# Shaping a nanobody against a Fulvivirga KTSC domain protein

The starting design is a 122-residue nanobody that sits against a KTSC domain-containing protein from Fulvivirga, mainly through its third binding loop, CDR3. Every structure and binding effect here is computed, not measured.

Target: MKNLLLLIVCWPLWTIAQVEYNFEMEPSKTNCHELPVSFNSTEKAIETLKSTTFRLQESIKISRYRSPRAAQFYSCDGLTGFLMVEETEDILMVYRAVPQDAWSQFSNSTDPIGYYENNIKGKYATVE

Starting nanobody: QVQLVESGGGLVQAGGSLRLSCAASGRTSRILAMAWFRRAPGKEREFVAAIEWFSGNTYYTDSVKGRFTISRDHAKNTVSLQMNSLRPEDTAVYYCAASTSLWYDDEEFDSWGQGTRVTVSA

In silico complex, binder last:
Amino acid sequence: MKNLLLLIVCWPLWTIAQVEYNFEMEPSKTNCHELPVSFNSTEKAIETLKSTTFRLQESIKISRYRSPRAAQFYSCDGLTGFLMVEETEDILMVYRAVPQDAWSQFSNSTDPIGYYENNIKGKYATVE
Amino acid sequence: QVQLVESGGGLVQAGGSLRLSCAASGRTSRILAMAWFRRAPGKEREFVAAIEWFSGNTYYTDSVKGRFTISRDHAKNTVSLQMNSLRPEDTAVYYCAASTSLWYDDEEFDSWGQGTRVTVSA
């Protein structure tokens, strides 16, 4: 195998990969391991969570007309995470340090409205 | 509640361009996505383009891909639709829409503007 052919094939492939990796990086890509546990506002937390890629990201629809309406869980390590809950059209809550097993029990509950009121709300701190 | 006001509609010749704008006011911190829909005379309202507010991901109906560009301005809470290479079949009332709910954010928009008319003449 000729050295020039090896260099051309390997070097262009490596250069193409380098160009692809050096291609304009999106500034909104945040490492989820570097996220703070607290935010200056719930609105900032929502913005950050919606623009960050997580290892585990799950959602449920609960009730169109009752509270809570829907929820989303964002976990970097699959062990704990942020829980975003739409209580009403006007009220979005974000809880921090929610265990994955609490999310699993919530999302799989036959009464997620009751579970939320008794086991999430008031138990976990918000991101503010 | 989010209020939406469209502008930039008008009469243009085929092959021309228009830029639509939609200004959002009220509880704009709740916006999760914004979109443009259109209704041609005698037809149902159809999806044109959408943008996810925070990620910036965009979506287009096939008939406008390559011709229309949706964009947002963070500082002004506006979404814009740059419409190039306009055709007579693009003639419609264009509506701005927003999603402010986790329940509806994938498939439905819960806030709507009154619309702006675009007429494309041959």

Residues are numbered sequentially along each chain, not by an antibody scheme, and all changes are in the nanobody.

In CDR3, Ser101 hydrogen-bonds to target Arg69 and Glu86. Leu102 rests on the target's strands at Ala70, Gln72, Met84 and Glu86, with a backbone hydrogen bond to Glu86. Trp103 lies along target Lys61 through Arg64 and Arg69, while Tyr104 also meets Arg64. On a target helix, Glu43 contacts CDR1's Ser29, and Lys50 contacts CDR2's Phe54.

## CDR3 and the target's strands

What do L32S, F54V, S101D and W103Y do together? The mutant is predicted to bind more weakly and has no reliable pose. Aspartate at 101 could repel target Glu86, and both aromatic contact residues shrink, but these effects cannot be separated.

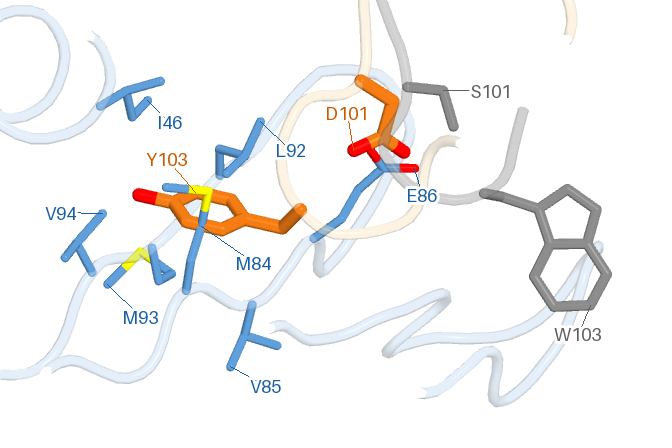
W103Y and S101D, overlaid on the earlier pose near target Met84 and Glu86, with old side chains gray, new ones orange and target residues blue. The close-ups each come from a single predicted structure, whose polar contacts are dashed; some don't hold up in repeat predictions, and the text doesn't count them.

How does S29Y with L102D, W103Q and Y104W fare? It comes out behind in the prediction. Its placement is uncertain, but polar replacements for Leu102 and Trp103 plausibly sacrifice nonpolar packing.

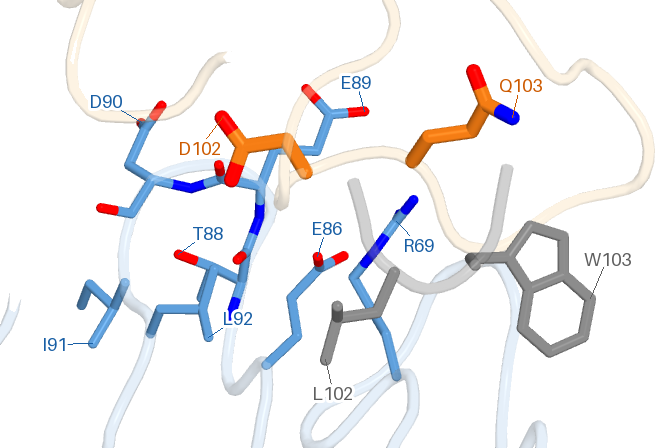
W103Q and L102D, overlaid on the earlier pose near target Arg69 and Glu86.

What about S55Y, S101H, L102K and D105T? This set scores below the working design, with no dependable pose. Histidine may crowd Ser101's site, and lysine would bring charge to where Leu102 met target Met84.

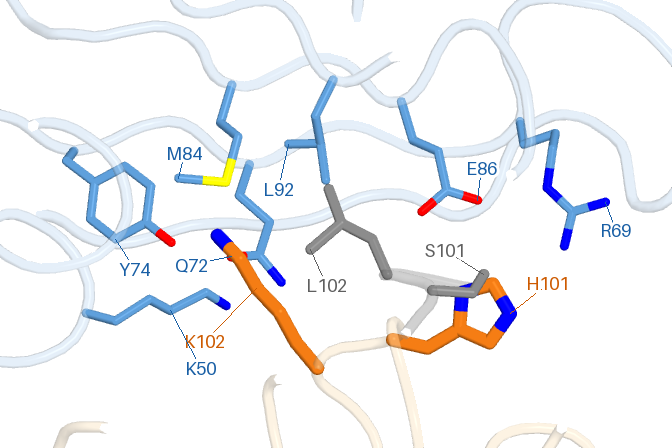
L102K and S101H, overlaid on the earlier pose near target Gln72, Met84 and Glu86.

What follows from T100Y, S101I, L102N and W103E? They are predicted to weaken binding. The new contacts are unresolved, though isoleucine lacks the hydroxyl that suited Ser101 to target Arg69 and Glu86.

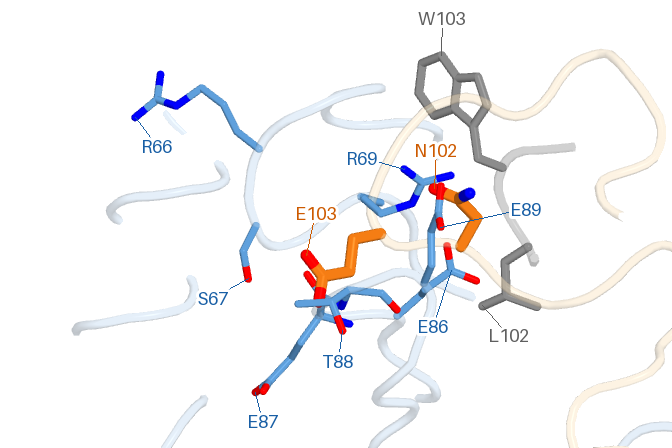
W103E and L102N, overlaid on the earlier pose near target Arg69 and Glu86.

Where do S29K, F54L, S101D and L102T leave the design? It is inferior by the score and cannot be placed reliably. Lys29 might complement target Glu43, but Asp101 again risks repelling target Glu86, and threonine offers less nonpolar surface than leucine.

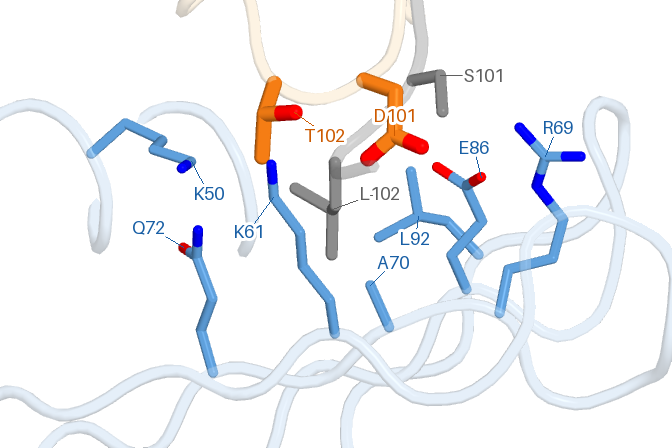
L102T and S101D, overlaid on the earlier pose near target Ala70, Gln72 and Glu86.

How do R30H, F54R, W103Y and D105R compare? The mutant comes out behind in the prediction, even with Ser101 and Leu102 intact. Without a trustworthy pose, repulsion between Arg54 and target Lys50 is only a guess, as is poorer coverage by Tyr103.

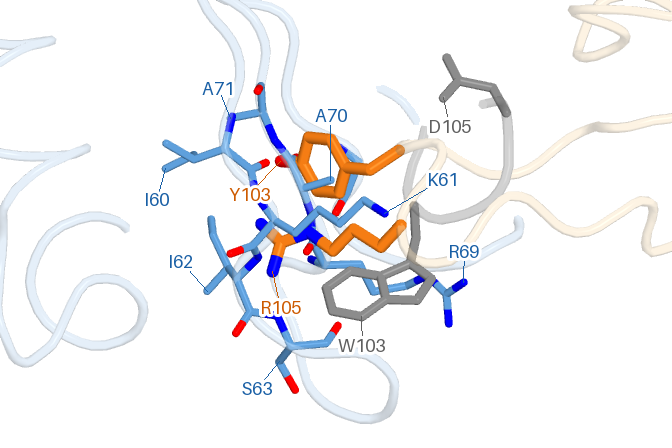
W103Y and D105R, overlaid on the earlier pose near target Lys61 and Arg69.

What happens with F54Y, W103L, D105P and E108D? The nanobody is predicted to bind more weakly. No clear pose emerges; leucine may cover less of the target than tryptophan, and proline may constrain CDR3.

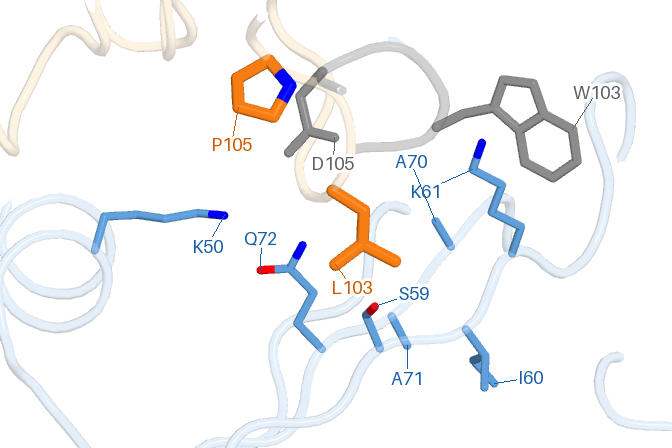
W103L and D105P, overlaid on the earlier pose near target Lys61 and Gln72.

And S29N, S101D, L102F and Y104D? This mutant scores below the start, which remains the working design. Its geometry is uncertain, but it again replaces a hydrogen-bond partner of target Glu86 with an acid.

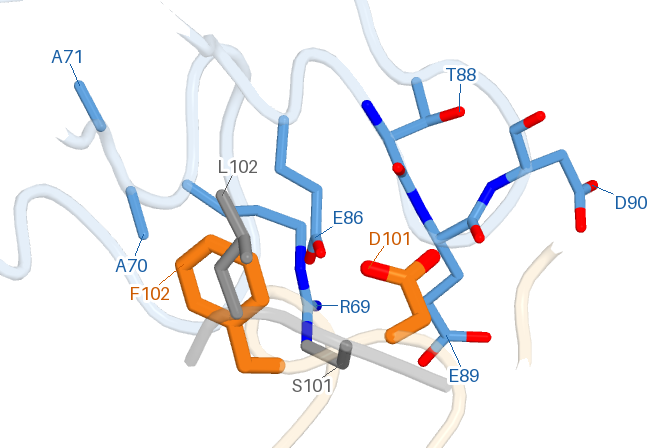
L102F and S101D, overlaid on the earlier pose near target Ala70 and Glu86.

## The rim around target Lys50

What does S55K do alone? The prediction is essentially unchanged, and the change is not kept. Ser55 had no steady partner, and lysine only grazes target Lys50 and Thr52. The pose shifts, taking Leu102 off target Ala70.

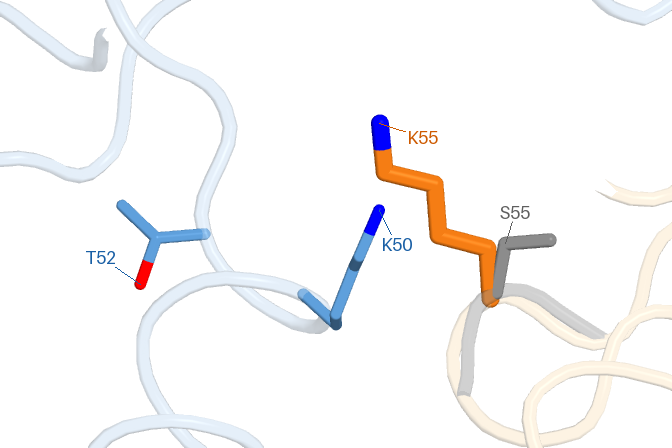
S55K near target Lys50 and Thr52, with the old binder overlaid on the new pose.

How do R30T, L32I, Y104W and D105P fare? They score about level with the working design and are set aside. Position 104 loses target Arg64, while a shifted pose lets Asp106 and Glu107 form salt bridges with target Lys61 and Arg69, respectively. Gains and losses may cancel.

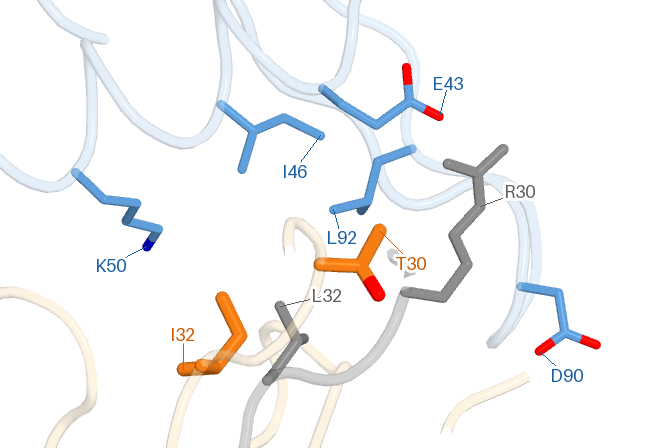
R30T and L32I near target Lys50, Asp90 and Leu92.

What is the effect of D106E? The mutant is predicted to bind far more tightly and becomes the working design. Asp106 had no lasting contact, whereas glutamate forms a salt bridge with target Lys50, probably because its extra methylene extends the same charge farther. As the pose shifts, Arg30 gains a salt bridge to target Glu86 and a hydrogen bond to the backbone of target Glu89. Packing of Ser29 on target Glu43 and Leu102 on target Ala70 is lost.

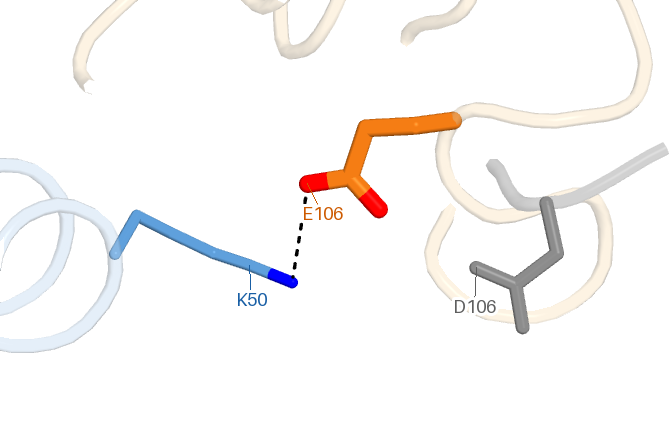
D106E beside target Lys50, with the old binder overlaid on the new pose.

What comes of adding A33N, F54L, S55E and Y104L? The score holds roughly steady, so none is retained. In a different pose, Leu54 meets target Leu49, Lys50, Tyr74 and Met84, where phenylalanine met Glu47 and Lys50. Glu55 settles against target Gln57 and Gln72. More contacts need not mean a better prediction.

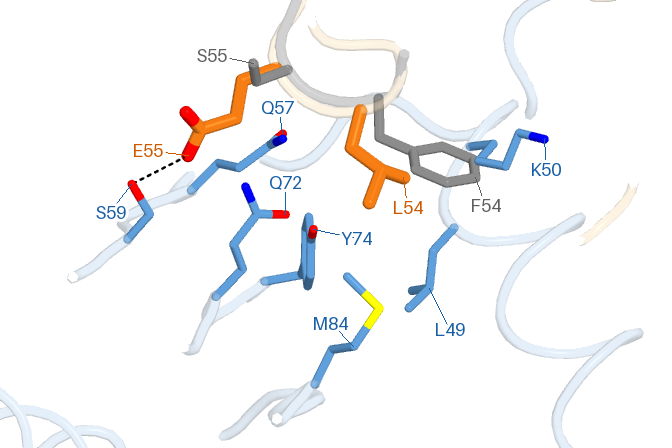
F54L and S55E near target Lys50, Gln57 and Tyr74, with the old binder overlaid on the new pose.

## The target's loops and their surroundings

How does the design respond to S29I, R30Q, F54L and S101G? It comes out far behind in the prediction, without a reliable pose. Glutamine cannot reproduce Arg30's salt bridge to target Glu86, and glycine removes Ser101's hydroxyl, so losing both links to that glutamate may contribute.

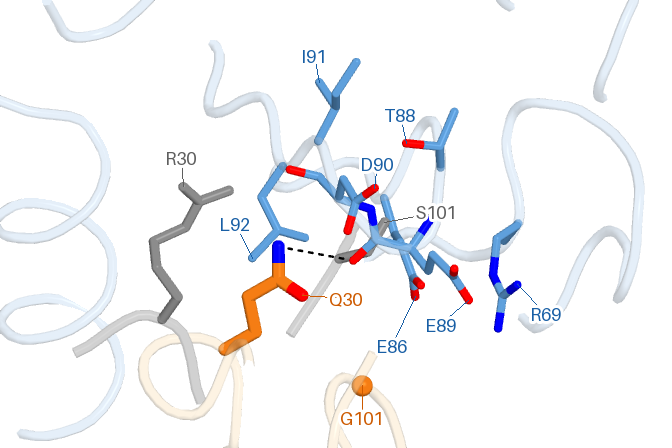
R30Q and S101G near target Arg69, Glu86 and Glu89.

What do I31T, T100R, E108F and D110S bring? They are predicted to strengthen binding, and all join the working design. Thr100 only brushed target Glu86, but Arg100 forms a salt bridge with target Asp90. At previously unengaged positions, Phe108 lies against target Arg64, Tyr65 and Arg69, and Ser110 hydrogen-bonds to target Glu89. Thr31 has no steady partner.

The shift costs the salt bridges from Arg27 to target Asp90 and Arg30 to target Glu86, plus Ser101's bond to target Arg69. A positive charge by the acidic loop and a ring against flat arginine and tyrosine groups plausibly outweigh this, though neither is tested alone.

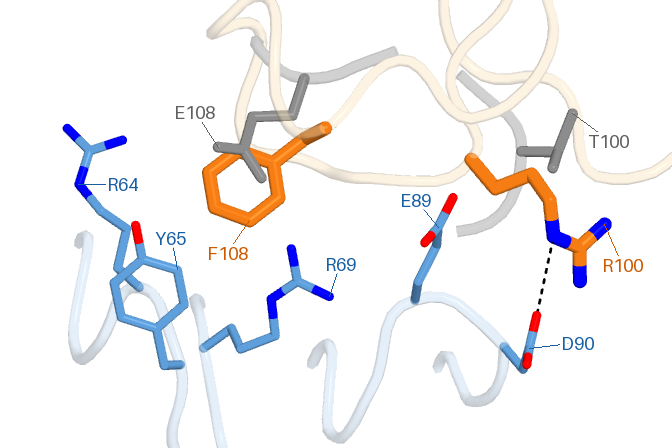
E108F and T100R near target Arg64, Tyr65 and Asp90, with the old binder overlaid on the new pose.

Where do F54Y, R100T, W103L and S110Y land? The mutant is inferior by the score and is dropped. Thr100 loses the bridge to target Asp90. Leu103 touches target Lys61 and Ala70 but gives up tryptophan's contacts with Ser63 and Arg64 and its hydrogen bond to the Arg69 backbone. New contacts from Tyr54 to target Ser51 and Tyr110 to target Arg69 apparently fail to compensate.

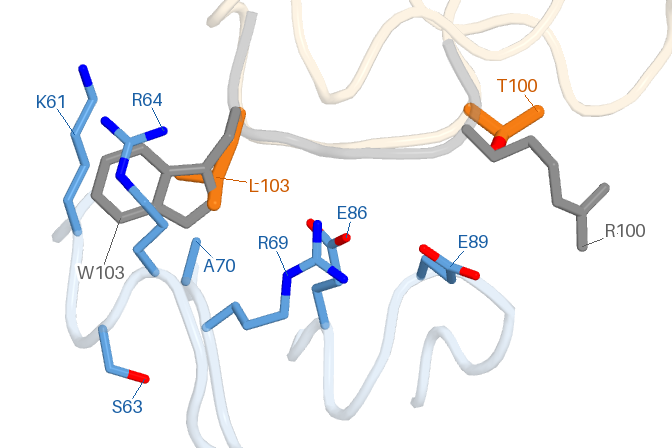
W103L and R100T near target Lys61, Arg69 and Glu89.

What about S55K, N57D, Y104L and D105E? This mutant scores above the working design and replaces it. Glu105 keeps aspartate's salt bridge with target Arg64 and adds packing against it, perhaps through its greater length. Lys55 and Leu104 merely skim the target, and Asp57 makes no steady contact.

The shifted pose may also matter. Arg27 and Ser29 engage target Glu43, and Thr28 gains a backbone hydrogen bond to target Lys50, while Arg30, Leu32 and Phe54 lose some helix contacts.

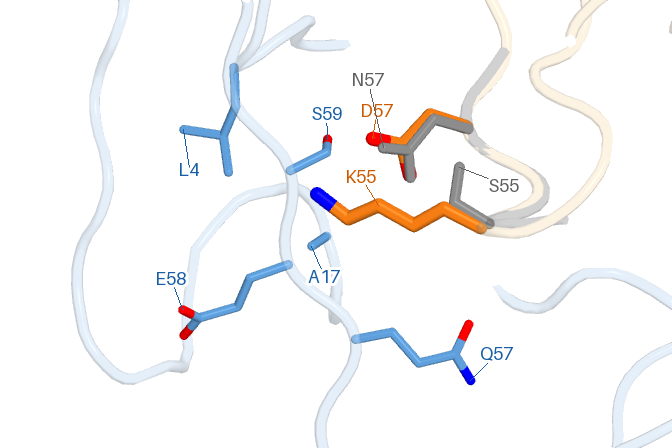
S55K and N57D near target Gln57, Glu58 and Ser59, with the old binder overlaid on the new pose.

What does S101N do by itself? It is predicted to weaken binding greatly and is rejected. Serine hydrogen-bonded to target Glu86, and the mutant has no credible pose. Asparagine can also form hydrogen bonds, which suggests that this site depends on serine's size and geometry.

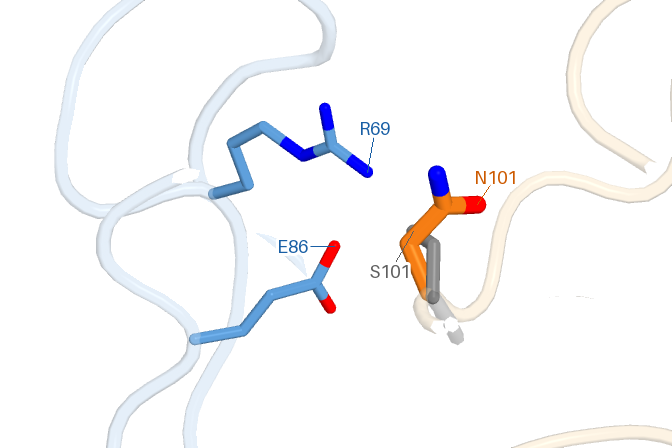
S101N, overlaid on the earlier pose near target Arg69 and Glu86.

How do K55S, T58A, E105D and F108D compare? They come out behind in the prediction, leaving the working design in place. Asp108 trades ring packing for salt bridges with target Arg64 and Arg69, but sits near the like-charged target Glu89. Asp105 preserves its position's contacts, while CDR1 loses its recent gains at target Glu43 and Lys50. The trade at 108 may be unfavorable, though it is not isolated.

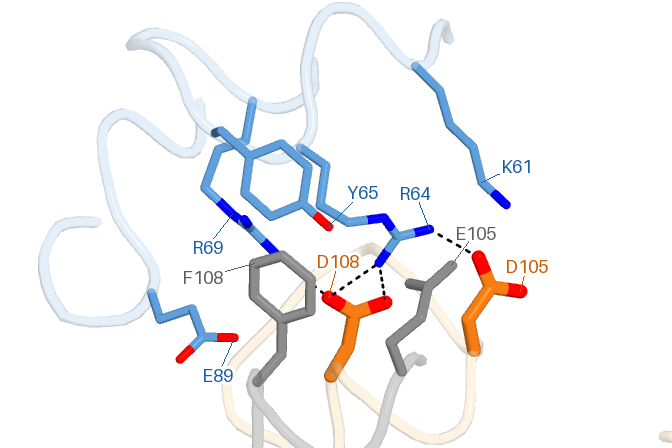
F108D and E105D near target Arg64, Arg69 and Glu89.

## The whole interface

The best design carries I31T, S55K, N57D, T100R, Y104L, D105E, D106E, E108F and D110S. It is predicted to bind far more tightly than the start, with a confidently modelled interface.

Final nanobody: QVQLVESGGGLVQAGGSLRLSCAASGRTSRTLAMAWFRRAPGKEREFVAAIEWFKGDTYYTDSVKGRFTISRDHAKNTVSLQMNSLRPEDTAVYYCAASRSLWLEEEFFSSWGQGTRVTVSA

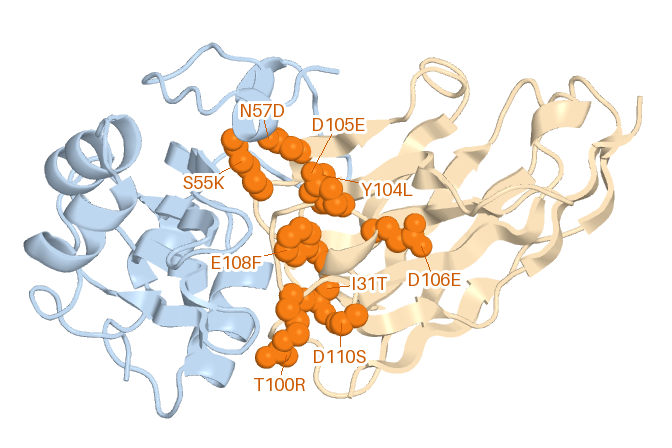
The final complex, with the target pale blue, the nanobody pale orange and side chains that differ from the start as orange spheres.

The predictions favor keeping the CDR3 core: small, hydrogen-bonding Ser101 at target Glu86, nonpolar Leu102 on target Ala70 and Gln72, and broad Trp103 along target Lys61, Ser63 and Arg64. Of these, only Ser101 is tested alone. In the final model, Phe54 also covers a largely nonpolar target patch including Ile46, Leu49, Tyr74 and Met84, while CDR1 holds target Glu43 and Lys50.

Around that core, they favor arginine at 100 for target Asp90, an acid at 105 for target Arg64, and an aromatic ring at 108 for target Arg64, Tyr65 and Arg69, all on evidence from combined changes. Glutamate at 106 gives the one isolated gain, although its bridge to target Lys50 is not among the final contacts.

The predictions argue against replacing Ser101, making position 102 polar, shrinking Trp103, or putting an acid at 108 near target Glu89.